Scientist: The target is a DUF6461 domain-containing protein from Streptomyces: MNASLPEPDITPERAVLWMGLPSFCLSYVRDVSPAELLLRLGAPATAFESLTLDASDSLVDYENPGSLMRFGVLGRWSFCFETWGIVAGSNWGLTRMSSGTEALSYLSGGDGMDIVQSWQDAQPVELFEPGSFGSLRAHHDHPLWDAAHSHRNTLPDPAQSGAARESSLKAIHDRVQAHITPELITQALPSVWLPETSAMRRNGANPLPLVAPQPSPRTLGAFLGSLQPPSDSGPNSAP

The starting design is an 80-residue minibinder: MEEYIKLMNEDERELFEEFIKAIKKVLDKADDDTDLTWVLFSLNRIKKYFLKKMEKSDNYEELVKIFTAYTYEQFDLYKK

How does it sit on the target?

Colleague: All the structures and outcomes here are predictions from a model, not experimental measurements. The binder mainly uses helix 3. Its W38 lies against target I86, E196 and R201, and its F41 against target G85, I86, G109 and M113. Binder R45 and K47 form salt bridges with target E196 and D111, respectively. Binder A22, I46, Y49 and F50 surround target Y62, while binder loop residues D33 and D35 make backbone hydrogen bonds to target N203 and R201.

Scientist: With that as the parent sequence, does the binder mutation I46L lose or gain affinity?

Colleague: It gains predicted affinity and is carried forward. Both side chains rest against target Y62, so the contacts alone don't explain the gain. Leucine branches farther from the backbone and generally suits helices better, which may help.

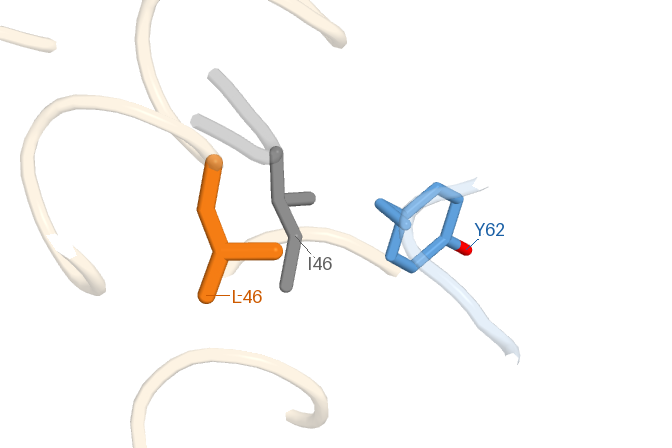
I46L beside target Y62, with the old side chain gray, the new one orange and the target's residues blue. Here and below, any dashes link polar atoms that lie close in one sampled model; the text follows the consensus of the predictions, so the two can differ.

Scientist: True or false: the N44L variant and the parent sequence bind about equally.

Colleague: False; it is predicted to bind better, and L44 stays. Asparagine only grazes target G109, G110, D111 and M113, whereas leucine settles against G109 and M113, a patch that probably suits a nonpolar side chain. Binder F41 also trades target W84 and G85 for S108 and I115, and binder D35 gains a hydrogen bond to the backbone of target N91.

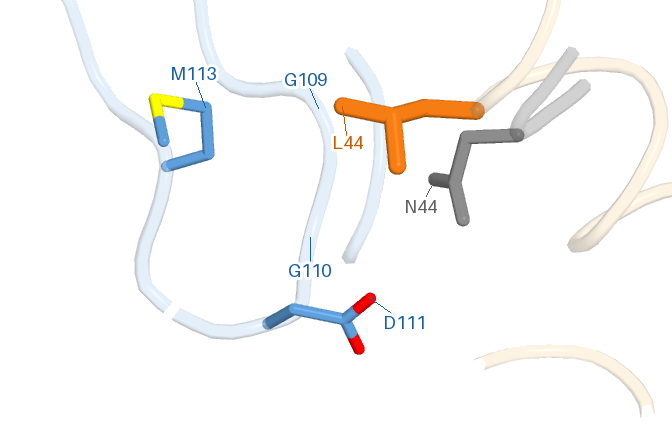
N44L with target G109, G110, D111 and M113.

Scientist: Does Y72F leave binding intact?

Colleague: Yes, predicted binding is essentially untouched, and the parent sequence keeps Y72. Removing the hydroxyl moves this helix 4 ring's contact from target L224 to M113, perhaps an even exchange of nonpolar partners.

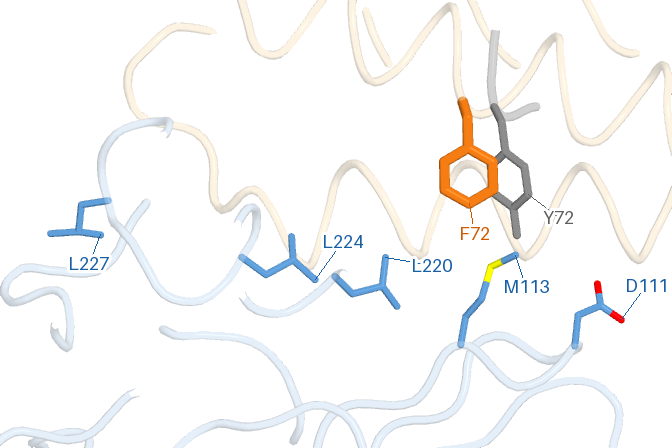
Y72F with target D111, M113, L220, L224 and L227.

Scientist: Should K29E be avoided?

Colleague: Not necessarily; it is predicted to be neutral, and isn't kept. Binder K29, in helix 2, lies against target R201 despite their like charges. Glutamate removes that repulsion but hardly reaches the arginine, and binder T34 loses contact with it. These effects may cancel.

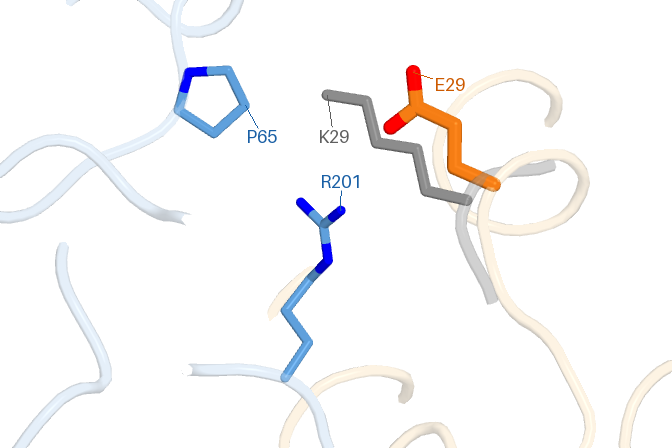
K29E with target P65 and R201.

Scientist: Does the L44Y variant lose affinity?

Colleague: Yes, computed affinity falls, so L44 stays. Tyrosine still meets target M113 but loses G109, and binder F41 loses target S108. The large ring probably fits less well than leucine against this glycine-rich stretch.

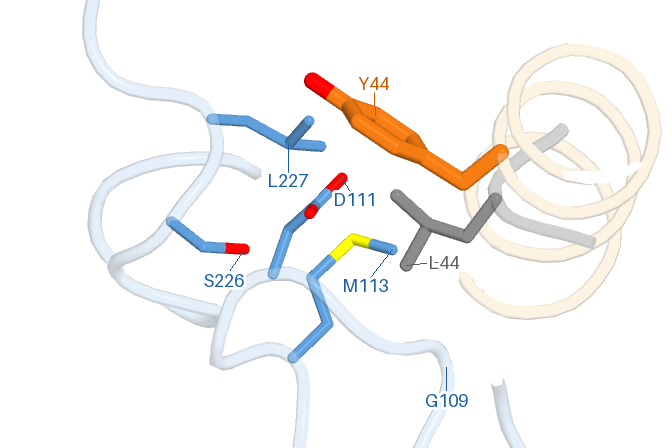
L44Y with target G109, D111 and M113.

Scientist: Does A22V leave binding unchanged?

Colleague: Yes, modelled binding is about the same, and A22 remains. Either residue reaches target Y62 from helix 2, so the extra bulk finds no new partner. Elsewhere, binder K48 stops resting on target P22, and binder Y49 on target W84, at no evident net cost.

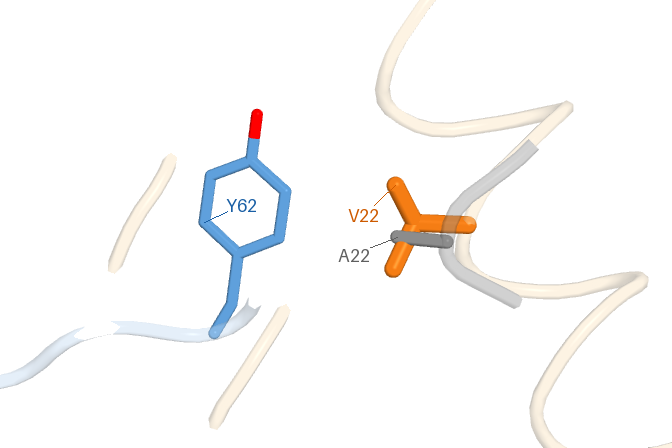
A22V beside target Y62.

Scientist: Do W38F and Y72F together lose or gain affinity?

Colleague: They gain predicted affinity, and both enter the parent sequence. Binder F38 gives up tryptophan's hydrogen bond to target E196, but still touches I86, E196 and R201 and adds S90 and M200. Binder F72 switches from target L224 to M113, and binder D31 gains a salt bridge with target R202. Since Y72F alone is neutral, W38F probably drives the gain, perhaps because the smaller ring seats better.

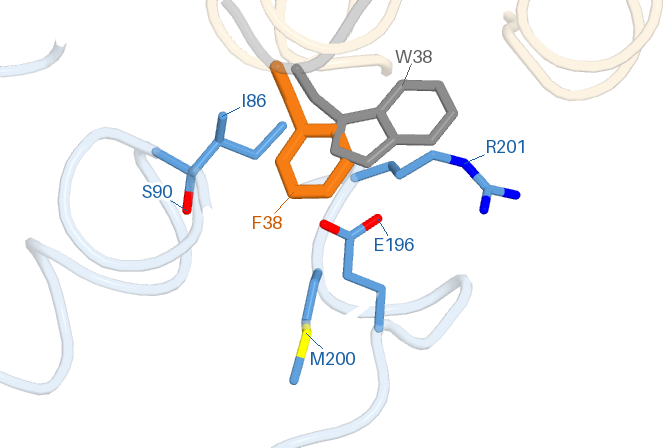
W38F with target I86, S90, E196, M200 and R201.

Scientist: Suppose I claim that L46V binds about as well as the parent sequence. Is that true?

Colleague: No, it is expected to bind worse, so L46 stays. Valine only skims target Y62, suggesting it is too short. Binder D31 also loses its salt bridge with target R202, and binder D33 no longer rests against that arginine.

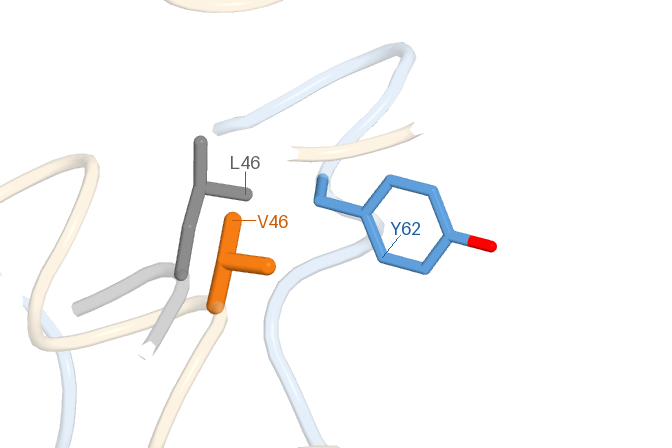
L46V beside target Y62.

Scientist: Do F41W and Y49I together leave binding intact?

Colleague: No, they severely impair predicted binding and are dropped. Binder F41 nestles among target L107, S108, G109, M113 and I115. Tryptophan keeps G109 but otherwise meets target S23, W84, G85 and I86. The binder shifts, and its D35 loses the hydrogen bond to target N91. Binder I49 retains tyrosine's partners, target Y62 and W84. An oversized ring at 41 is a plausible cause, but neither mutation is tested alone.

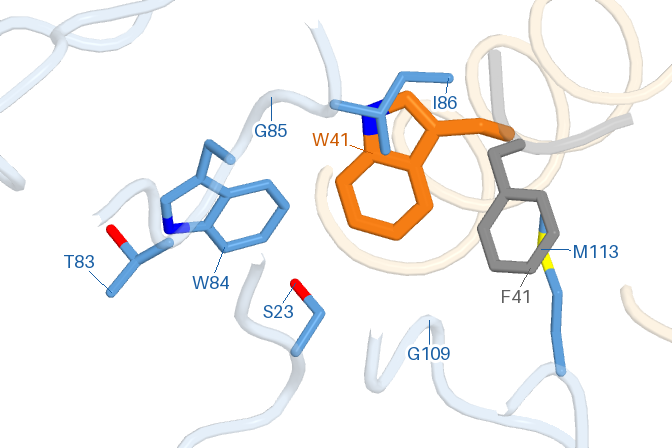
F41W with target S23, W84, G85, I86, G109 and M113.

Scientist: Is F72L one to avoid?

Colleague: Not necessarily; the prediction is neutral, and F72 remains. Leucine leaves target M113 and only brushes L227, while binder F41 picks up target D114. The ring's contact with target M113 therefore seems dispensable.

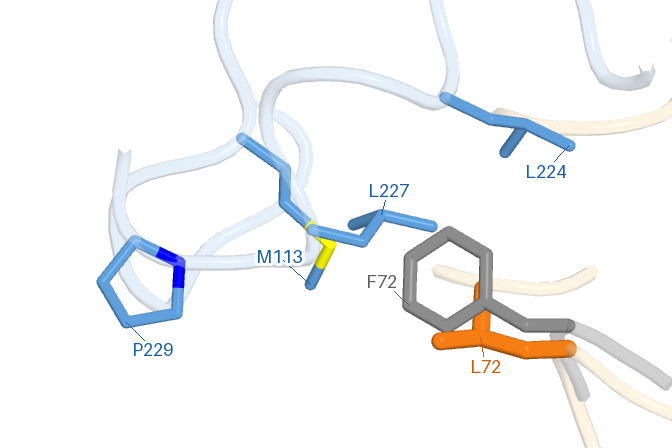
F72L with target M113, L224, L227 and P229.

Scientist: Does D33E cost affinity?

Colleague: Yes, predicted affinity drops, so D33 stays. Glutamate preserves the salt bridge with target R202 but no longer lies against it, and the backbone hydrogen bond moves from target G204 to N203. Binder K29 also leaves target R201. With the charge unchanged, the extra length probably disturbs how the loops meet.

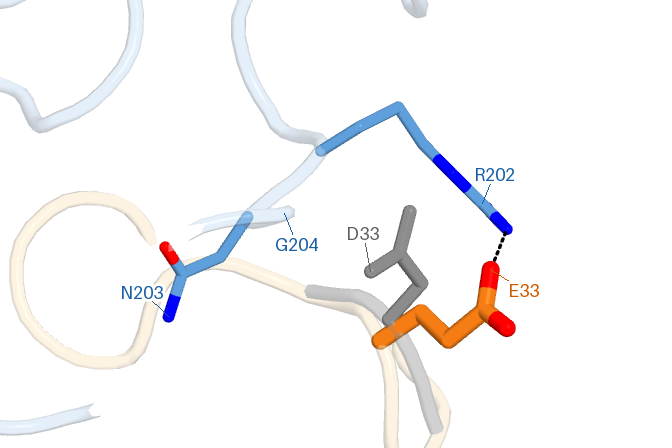
D33E with target R202, N203 and G204.

Scientist: Is binding unchanged with A22V plus F50I?

Colleague: No, computed binding goes down, and neither is kept. Both positions lose their hold on target Y62. Binder L44 also leaves target G109, and binder K52 loses a salt bridge with target D57. A22V alone is neutral in an earlier parent sequence, so losing the ring at 50 is the likelier cause, though the mutations may interact.

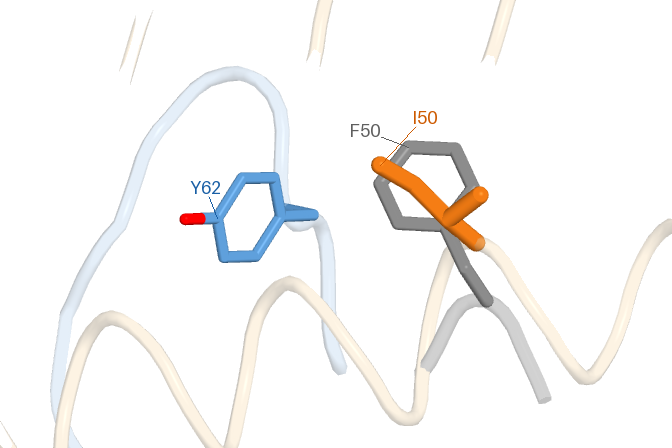
F50I beside target Y62.

Scientist: Does F72H gain or lose affinity against the parent sequence?

Colleague: It loses predicted affinity, so F72 stays. Histidine still touches target M113, but the binder repositions, with its K29 leaving target R201 and its Y49 leaving target W84. Since tyrosine and leucine are tolerated here, the trouble may be a more polar ring in nonpolar surroundings.

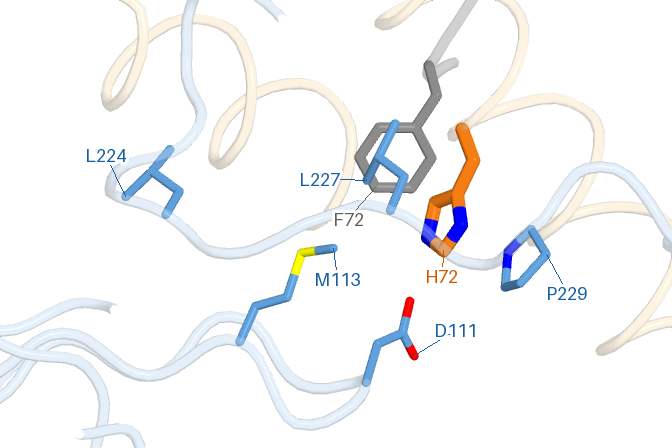
F72H with target D111, M113, L224 and L227.

Scientist: True or false: a variant with K29W and T68A binds about as well as the parent sequence.

Colleague: True, as predicted by the model, and neither mutation is kept. Tryptophan stays against target R201 without lysine's repulsion, while alanine gives up threonine's faint contact with target M113. Binder F72 gains target L227, but binder D31 loses its salt bridge with target R202. Gains and losses may balance.

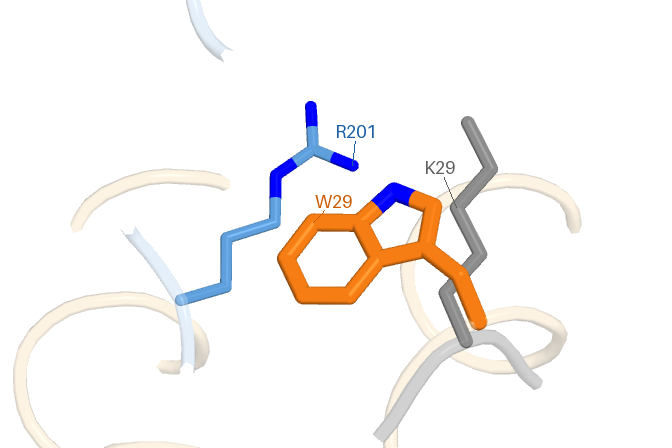
K29W beside target R201.

Scientist: Does binding stay intact with F41I and F72Y?

Colleague: No, modelled binding is far worse, and both are discarded. Binder I41 keeps target L107 and G109 but loses S108, M113 and I115, and binder D35 lets go of target N91. Binder Y72 retains target M113, adding F223 and a hydrogen bond to D111. Tyrosine and phenylalanine at 72 are interchangeable in an earlier parent sequence, so an underfilled site at 41 is the likelier explanation.

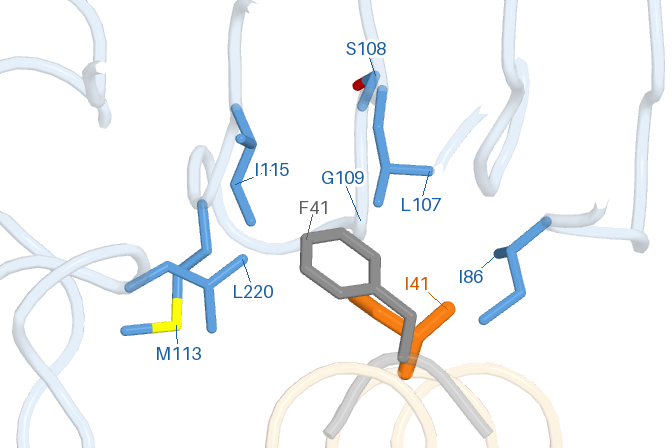
F41I with target L107, S108, G109, M113 and I115.

Scientist: Should the combination of L44Q and F72V be avoided?

Colleague: Yes, predicted binding drops sharply, so the parent sequence stands. Binder Q44 keeps leucine's partners and adds hydrogen bonds to target D111 and the G109 backbone. Binder V72 keeps target M113 and adds L227. Yet the binder shifts, separating its A22 from target Y62 and its K29 from target R201. The new hydrogen bonds may not repay the cost of stripping water from glutamine, but the mutations' effects can't be separated.

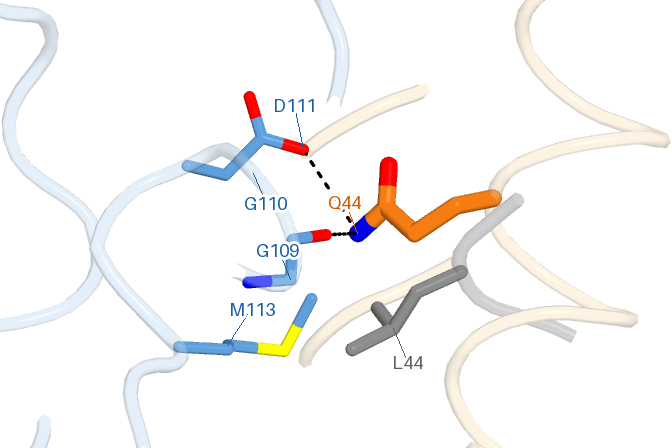
L44Q with target G109, G110, D111 and M113.

Scientist: Does the K47R variant lose affinity?

Colleague: No, it gains predicted affinity and becomes the parent sequence. Arginine preserves the salt bridge with target D111 and also lies against D111 and M113. The binder shifts, and its K52 meets target W84. Arginine's broad, flat end probably supplies packing as well as charge.

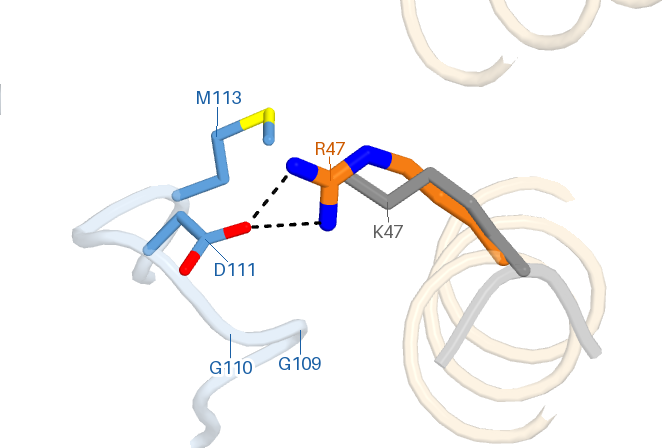
K47R with target G109, G110, D111 and M113.

Scientist: Does R45M leave binding unchanged?

Colleague: No, predicted binding falls steeply, so R45 stays. Methionine still touches target W84 and I86 and adds G85, but loses the salt bridge with target E196 and the hydrogen bond to the W84 backbone. The binder moves, and its D33 and D35 lose hydrogen bonds to target G204 and N91. Nonpolar contact apparently cannot replace arginine's polar anchoring.

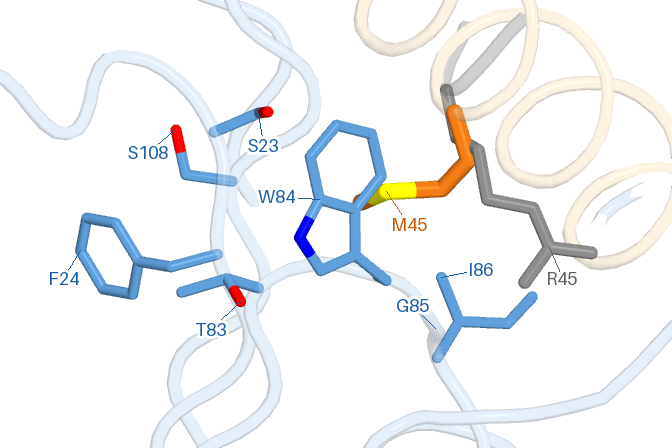
R45M with target T83, W84, G85 and I86.

Scientist: Which design is best overall?

Colleague: The one carrying W38F, N44L, I46L, K47R and Y72F. It is predicted to bind far better than the starting design, and its interface is modelled with confidence.

Its sequence is: MEEYIKLMNEDERELFEEFIKAIKKVLDKADDDTDLTFVLFSLLRLRKYFLKKMEKSDNYEELVKIFTAYTFEQFDLYKK

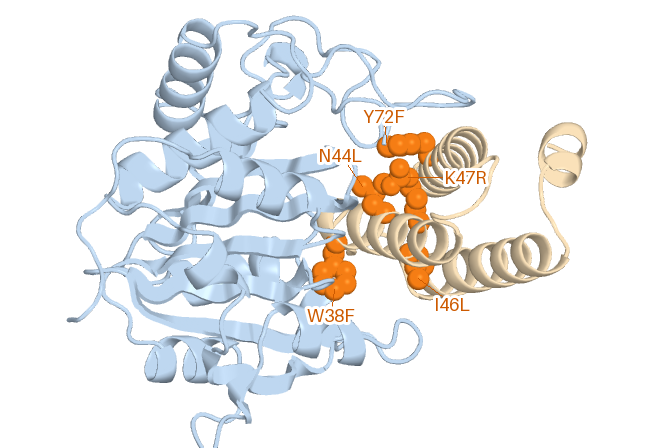
The whole final complex, with the target pale blue, the binder pale orange and side chains that differ from the start as orange spheres.

Scientist: What does this target want from a binder?

Colleague: The predictions favor a helix 3 with closely fitted nonpolar side chains: phenylalanine at 38 against target I86, S90 and M200, phenylalanine at 41 on the strands carrying target L107 and I115, and leucine at 44 against target G109 and M113. Around target Y62, they favor leucine at binder 46 and probably phenylalanine at 50.

They also favor arginines at binder 45 and 47, paired with target E196 and D111, and a short aspartate at binder 33 beside target R202. Binder positions 22 and 29 look more forgiving, and 72 accepts phenylalanine, tyrosine or leucine.

The predictions argue against methionine at binder 45, tyrosine at 44, valine at 46, glutamate at 33 and histidine at 72. Resizing F41 or putting glutamine at 44 also looks risky, although that evidence comes only from paired mutations.